The target is a DUF424 domain-containing protein from Candidatus Micrarchaeota, possibly one domain of it: MSLYLKVHENKEGRVIAVCDGDLIGKVLTDGNAHMDLDRYRGFYVGKEVEDGEVKKELTTFSSINMVGKHAVGIALEMGLANKQDVMYIKNIPYIQIYKI

The starting nanobody, numbered sequentially along its chain, is: QVQLQESGGGLVQAGGSLRLSCAASGNTSSYNFMGWYRQAPGKEREFVAGIARVGVAYYADSVKGRFTISRDNAKNTVYLQMNSLKPEDTAVYYCAVGPYASDYYNPDYLYWGQGTQVTVSS

Predicted structure:
């Protein structure tokens, strides 16, 4: 399963975006929540990568933003988040982690 | 700290449209959530719509289907497209930002803009 990774680095911080490849282009709706991964593909689509490259990039961050079972699973495996931090839309997990 | 710059309010006839904008600057972790609240005269401030940096958006029942929230993460700007406006949408609209997507439940943790008046005539 492919992953997309984009690192947004500027004077305000290092923001990491990771998304499962099969979710790009989808619009997810669940009650009053919406996630438009077509409109926001530019936030996530940088480079198609393997797990190892994602793990390397997640060692330094101001903010991590992840959508999808595979992407979120990497953060959980690395101990960067707990299951209680994971949120869901249409049974798709997503998380937002930041460093103080 | 966070600085917020709102724009886009005004007077419009019922059925019309307006687009609100709010640009954020400062500590990037302080505006992971960006959203809009409104307050009509004599009423409590109420949630309208919000969007997290991850891309998930939330809407109040009263505006669902008529309003669309979006954000441009490169410009750190949140937008509220308001269509099919009704006189009951008349209020001061406030941009609000905070560090967590769940902060719309806890307005005490949000940073607030100065507000922009939206007036919908019948």
């Amino acid at each position: 399963m492919s992953l997309y990774l984009k690192v947004h680095e500027n004077k305000e911080g290092r923001v990491i975006a990771v998304c499962d490849g099969d979710l790009i282009g989808k619009v997810l709706t669940d009650g009053n929540a919406h996630m438009d991964l077509d409109r926001y593909r530019g936030f996530y689509v940088g480079k198609e990568v393997e797990d190892g490259e994602v793990k390397k990039e997640l060692t330094t961050f101001s903010s991590i933003n992840m959508v999808g079972k595979h992407a979120v699973g990497i953060a959980l495996e690395m101990g960067l988040a707990n299951k209680q931090d994971v949120m869901y839309i249409k049974n798709i997990p997503y998380i937002q982690i930041y460093k103080i | 700290q966070v600085q917020l710059q709102e724009s886009g309010g005004g007077l419009v006839q019922a059925g019309g449209s307006l687009r609100l904008s709010c640009a954020a600057s400062g500590n990037t972790s302080s505006y992971n959530f960006m959203g809009w609240y409104r307050q009509a005269p004599g009423k409590e401030r109420e949630f309208v719509a919000g969007i997290a940096r991850v891309g998930v958006a939330y809407y109040a029942d009263s505006v669902k289907g008529r309003f669309t929230i979006s954000r441009d993460n490169a410009k750190n700007t949140v937008y509220l497209q308001m269509n099919s406006l009704k006189p009951e949408d008349t209020a001061v609209y406030y941009c609000a930002v905070g560090p967590y997507a769940s902060d719309y439940y806890n307005p005490d943790y949000l940073y607030w803009g100065q507000g922009t008046q939206v007036t919908v005539s019948s």

Every structure and binding outcome here is a computed prediction rather than a measurement.

Does Y31L give the target a stronger partner than the starting design? No, the prediction is an equivalent one. Neither tyrosine nor leucine at this CDR1 position holds a lasting contact with the target. Nearby, the binder's Ser29 takes over from Thr28 in touching the target's Glu12 and hydrogen bonds to its backbone, apparently an even trade. The starting design remains the current lead.

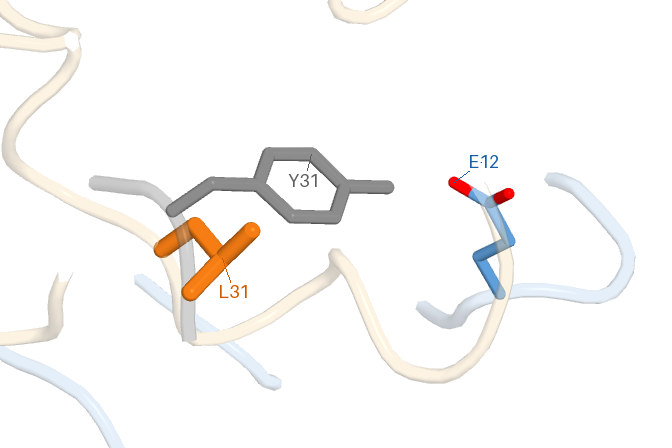
Y31L near the target's Glu12, with the old side chain in gray, the new one in orange and the target in blue. Here and below, any dashes link polar atoms that lie close in one sampled model; some don't hold up in repeat predictions, and the text doesn't count them.

Does V56T do anything to binding at all? Yes, it is predicted to weaken it greatly. The binder's Val56, in CDR2, rests against the target's Met35 and Tyr94. Threonine has nearly the same shape but swaps a methyl for a hydroxyl, and the variant cannot be placed reliably on the target. Burying a polar group against this greasy patch is probably costly.

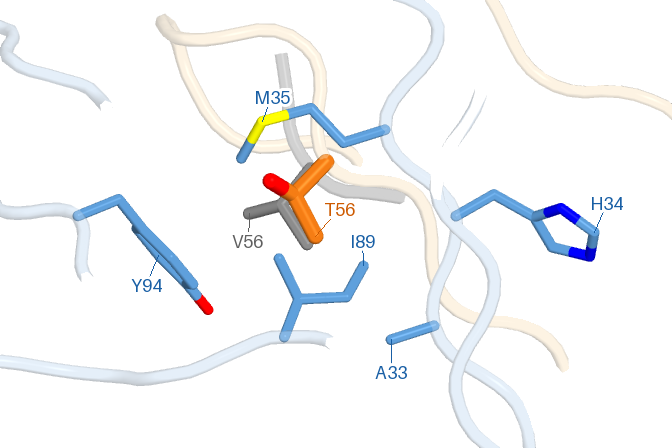
V56T laid onto the earlier design's pose, beside the target's Met35 and Tyr94.

Is I51P deleterious to binding? Yes, severely so in the prediction. The binder's Ile51, at the start of CDR2, leans on the target's Tyr40, and with proline no dependable binding mode emerges. Proline is shorter, lacks a backbone NH and restricts the chain, so it may both give up that contact and distort the loop.

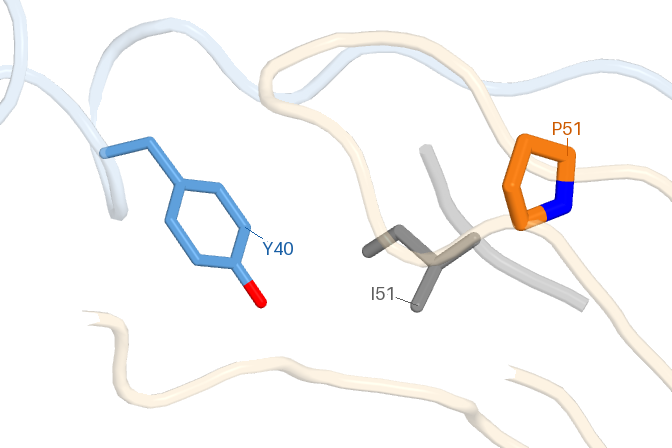
I51P laid onto the earlier design's pose, near the target's Tyr40.

Does G55H make this binder stickier? No, it is expected to be less sticky. Gly55, in CDR2, only grazes the target's His34, Met35 and Asp36, and the histidine variant's placement is uncertain. Glycine can take backbone angles that other residues resist, and the loop may depend on that freedom.

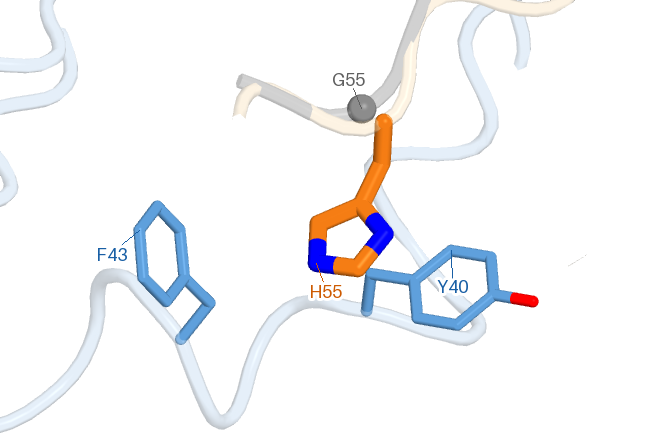
G55H with the target's Tyr40 and Phe43.

G55W: keep or toss? Toss, since predicted binding worsens. Tryptophan offers a broad surface to a site where glycine makes only glancing contact, yet it yields no trustworthy arrangement of the complex. As with histidine, a lack of room or of backbone freedom could be responsible.

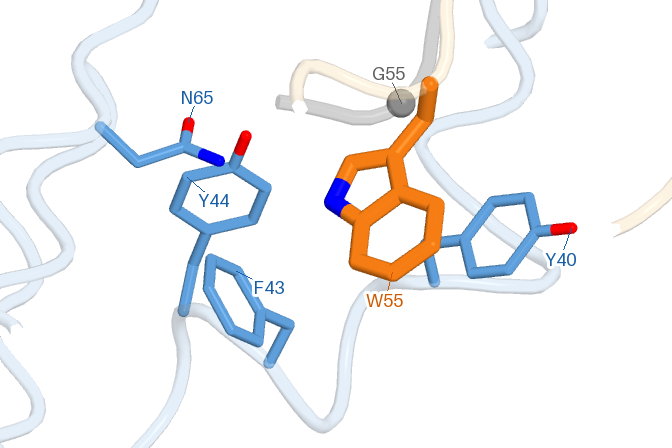
G55W among the target's Tyr40, Phe43, Tyr44 and Asn65.

Does V56L give the target a stronger partner than the current lead? No, a weaker one is predicted. Leucine keeps the hydrocarbon character that valine presents to the target's Met35 and Tyr94, but it is longer and branches farther out, and its fit is left unresolved. Together with the milder change of shape in threonine, this suggests that the site wants both valine's size and its nonpolar surface.

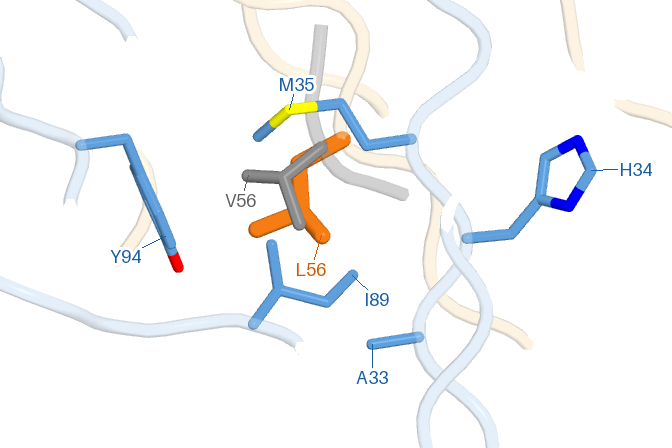
V56L beside the target's Met35 and Tyr94.

Does P99R have any effect on binding? Yes, it weakens the modelled binding. Pro99, in CDR3, just brushes the target's Tyr98, and the arginine variant finds no convincing position. So faint a contact hardly explains the loss. Proline may instead steady the loop that brings the binder's Tyr100 against the same target residue.

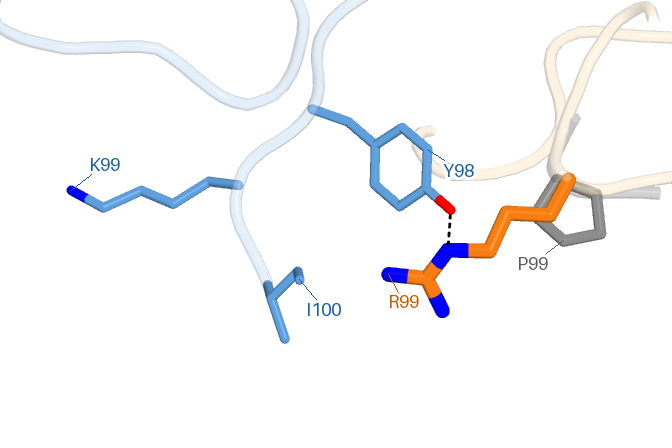
P99R near the target's Tyr98, Lys99 and Ile100.

Is V54S harmful to binding? Yes, it is computed to be harmful. Val54, in CDR2, hydrogen bonds through its backbone to the target's Tyr44 and nestles against Asn65 and Tyr94. Serine could in principle keep the backbone bond, but its complex is too uncertain to read. The likely loss is the packing that valine's two methyl groups supply.

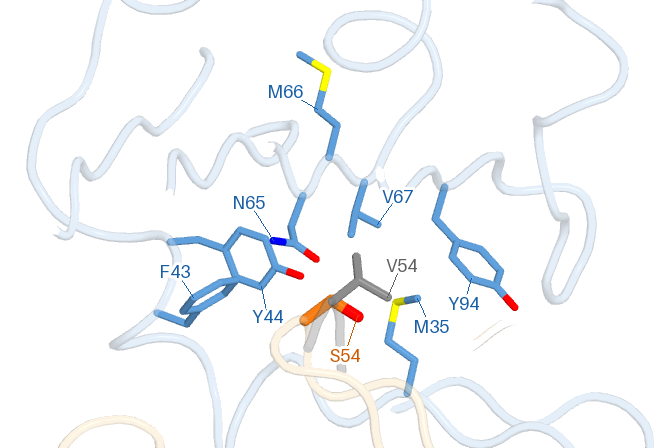
V54S among the target's Tyr44, Asn65 and Tyr94.

Does Y58S make the binder stickier? No, far less sticky, by prediction. Tyr58, in CDR2, lies against the target's Ala33 and hydrogen bonds to its Tyr94. With serine, the binder has no well-defined seat. Serine retains a hydroxyl but is probably too short to cover the alanine or reach the tyrosine.

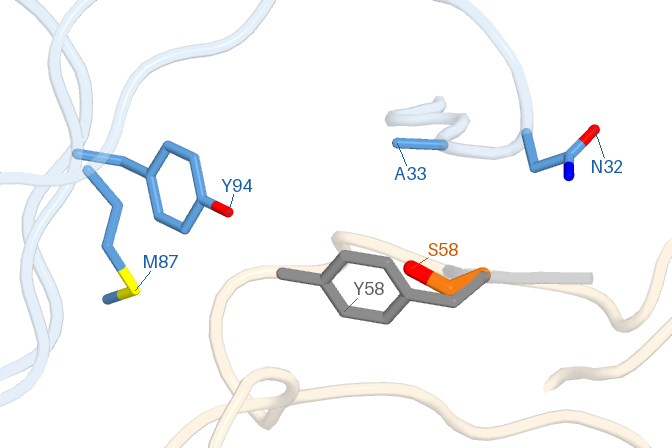
Y58S with the target's Ala33 and Tyr94.

Should we keep or toss A52S? Toss it, as predicted binding falls sharply. Ala52, in CDR2, makes only marginal contact with the target's Gln96, and adding a hydroxyl leaves the docking in doubt. The contacts do not account for so large an effect, though the position may be too cramped or too dry for a polar group.

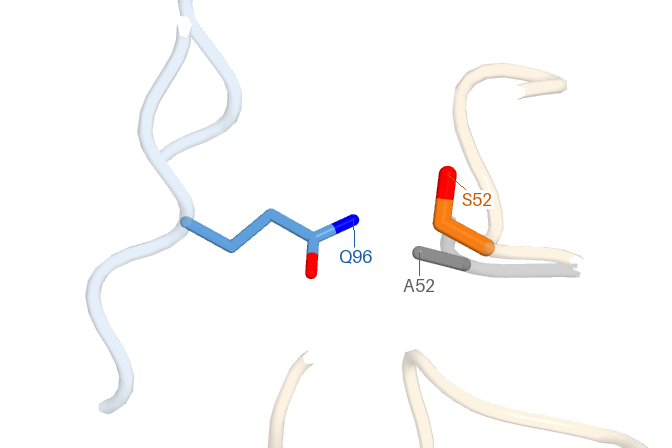
A52S near the target's Gln96.

Does Y58K offer the target a stronger partner? Yes, a much stronger one in the prediction. Lysine still packs against the target's Ala33 but gives up tyrosine's hydrogen bond to Tyr94, and the binder's Thr28 slips off the target's Glu12. No new contact explains the gain. Plausibly, lysine's long, flexible stem covers the alanine as serine cannot, while its charged tip stays in water. This design becomes the current lead.

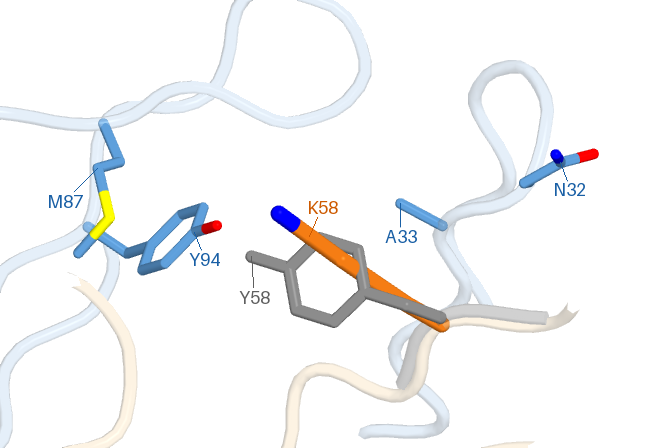
Y58K with the target's Ala33 and Tyr94.

Does N32M do anything to binding? Not really, it is predicted to be neutral. The binder's Asn32, in CDR1, hydrogen bonds to the target's Gln96 and Tyr98 and also rests on the latter. Methionine replaces those bonds with packing on both residues, while the backbone of the binder's Arg53 gains a bond to Gln96. The changes seem to cancel, and the current lead keeps its asparagine.

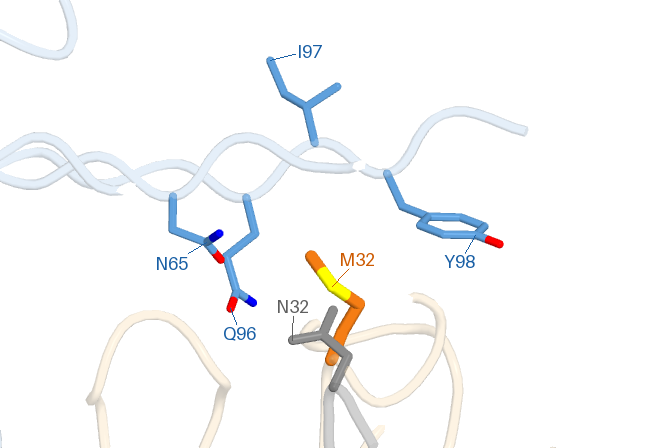
N32M beside the target's Gln96 and Tyr98.

Is R53I deleterious to binding? No, it is predicted to be advantageous. Arg53, in CDR2, bonds through its backbone to the target's Tyr40 and lies against Phe43 and Asn65. Isoleucine keeps the first two contacts and drops the third, while the binder's Lys64 loses a hydrogen bond to the target's Asn32. A compact hydrocarbon may suit the phenylalanine ring better than a long, charged chain does. The current lead now carries Y58K+R53I.

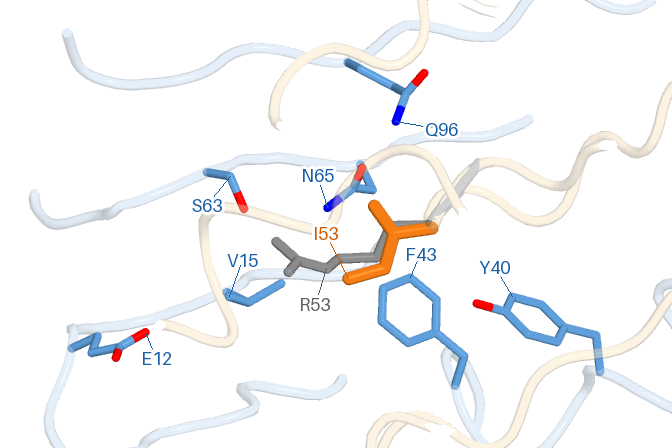
R53I with the target's Tyr40, Phe43 and Asn65.

Does S29A make the binder any stickier? No, it is modelled as about equally sticky. In the current lead, Ser29 of CDR1 has no persistent contact, whereas alanine touches the target's Glu12. A methyl against this loop residue seems to add little, and the edit is not carried forward.

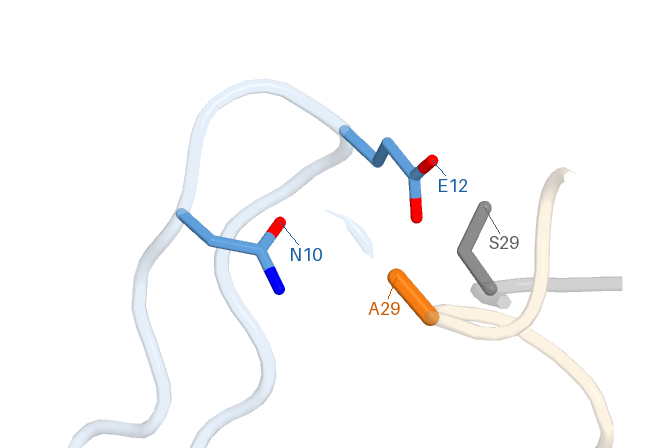
S29A near the target's Asn10 and Glu12.

K58F: keep or toss? Toss, because predicted binding becomes much worse. Phenylalanine sits on the target's Ala33 just as lysine does, but the contacts around the target's Tyr40 rearrange. The binder's Ile53 and Asn73 lose their hydrogen bonds to it, while Ile51 packs against it and the backbone of Arg71 bonds to it. The binder's Lys64 also regains its bond to the target's Asn32. Since tyrosine too fares much worse than lysine, a rigid ring here may seat the binder less well.

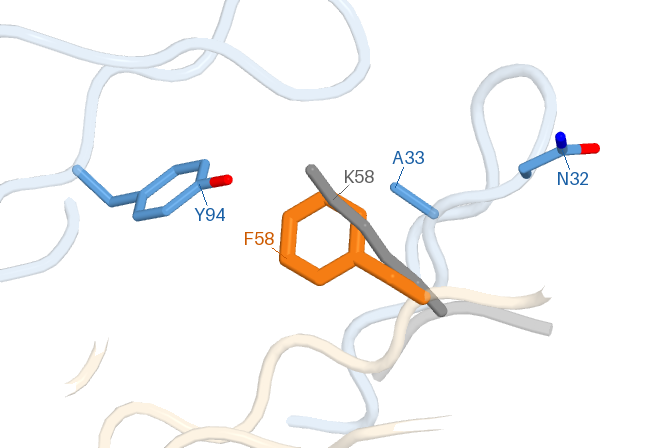
K58F with the target's Asn32, Ala33 and Tyr94.

Does G55P make a stronger partner than the current lead? No, a far weaker one is expected. Where glycine merely skims the surface, proline presses on the target's Met35, Tyr40 and Tyr44. However, the binder's Val54 loses its backbone bond to Tyr44, and the Tyr40 and Lys64 contacts shift as they do with K58F. Histidine, tryptophan and proline all fall short, which points to a loop shape that needs glycine.

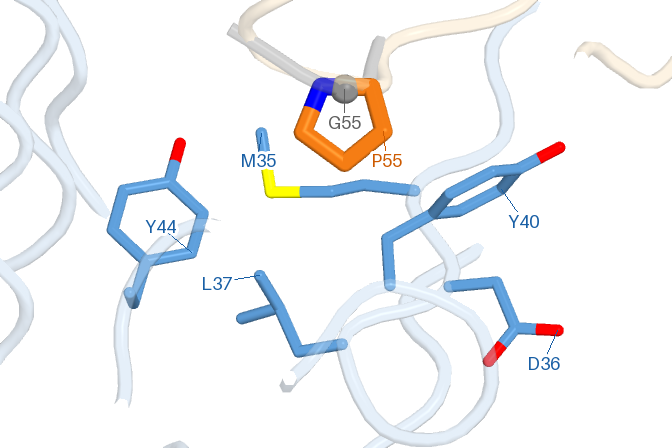
G55P among the target's Met35, Tyr40 and Tyr44.

Does A57Y change binding at all? Yes, it weakens it in the prediction. Ala57, in CDR2, pairs backbone to backbone with the target's His34. Tyrosine keeps that bond and adds packing on His34 and Met35, and the binder's Tyr59 also comes against His34. But the binder's Val54 leaves the target's Asn65, and Ile53 and Asn73 again yield their places at the target's Tyr40 to Ile51 and Arg71. The added bulk may nudge the loop out of its best fit.

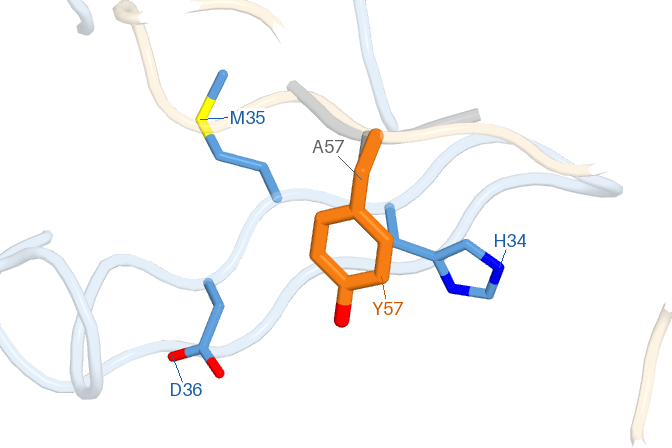
A57Y beside the target's His34, Met35 and Asp36.

Is A57L deleterious to binding? Yes, the predicted damage is large. Leucine preserves the backbone bond to the target's His34 and adds packing against that residue, with no other contact changing. The contacts therefore leave the drop unexplained, although both larger residues tried here do worse than alanine.

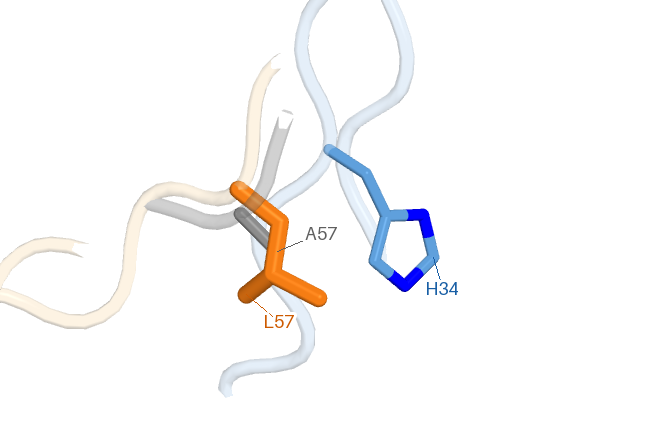
A57L beside the target's His34.

The best design overall is Y58K+R53I, predicted to bind much better than the start, with moderate confidence in its modelled interface. Its sequence is: QVQLQESGGGLVQAGGSLRLSCAASGNTSSYNFMGWYRQAPGKEREFVAGIAIVGVAKYADSVKGRFTISRDNAKNTVYLQMNSLKPEDTAVYYCAVGPYASDYYNPDYLYWGQGTQVTVSS

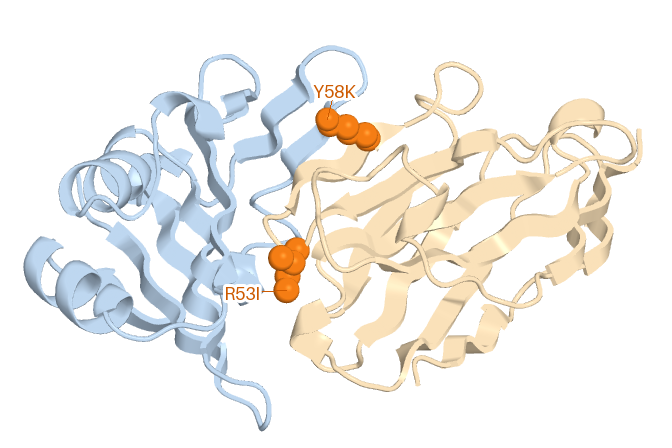
The whole final complex, with the target in pale blue, the binder in pale orange and the side chains changed by Y58K+R53I as orange spheres.

What, then, does this target want from a binder? The predictions favor an interface carried by CDR2 and its neighbors. The binder's Ala57 and Tyr59 pair their backbones with the target's His34 and Asn32, while Ile53 and Val54 make backbone bonds to its Tyr40 and Tyr44. The framework's Asp61 and Lys64 hold the target's Gly31–Asn32 loop, and Arg71 and Asn73 meet its Tyr40. The binder's Asn32, Tyr100 and Ala101 gather at the target's Tyr98.

For side chains, the predictions favor compact hydrocarbons facing the target's aromatic rings: isoleucine at binder position 53 against Phe43, and valines at 54 and 56 against Tyr94. They favor lysine at 58 over a ring or a short serine, along with Ile51, Pro99, glycine at 55 and alanines at 52 and 57. The CDR1 positions 29, 31 and 32 tolerate the edits tried without benefiting. The changes to avoid are hydroxyls at 52, 54 or 56, proline at 51 or 55, and extra bulk at 55, 56 or 57, where added contact area is no guarantee of better predicted binding.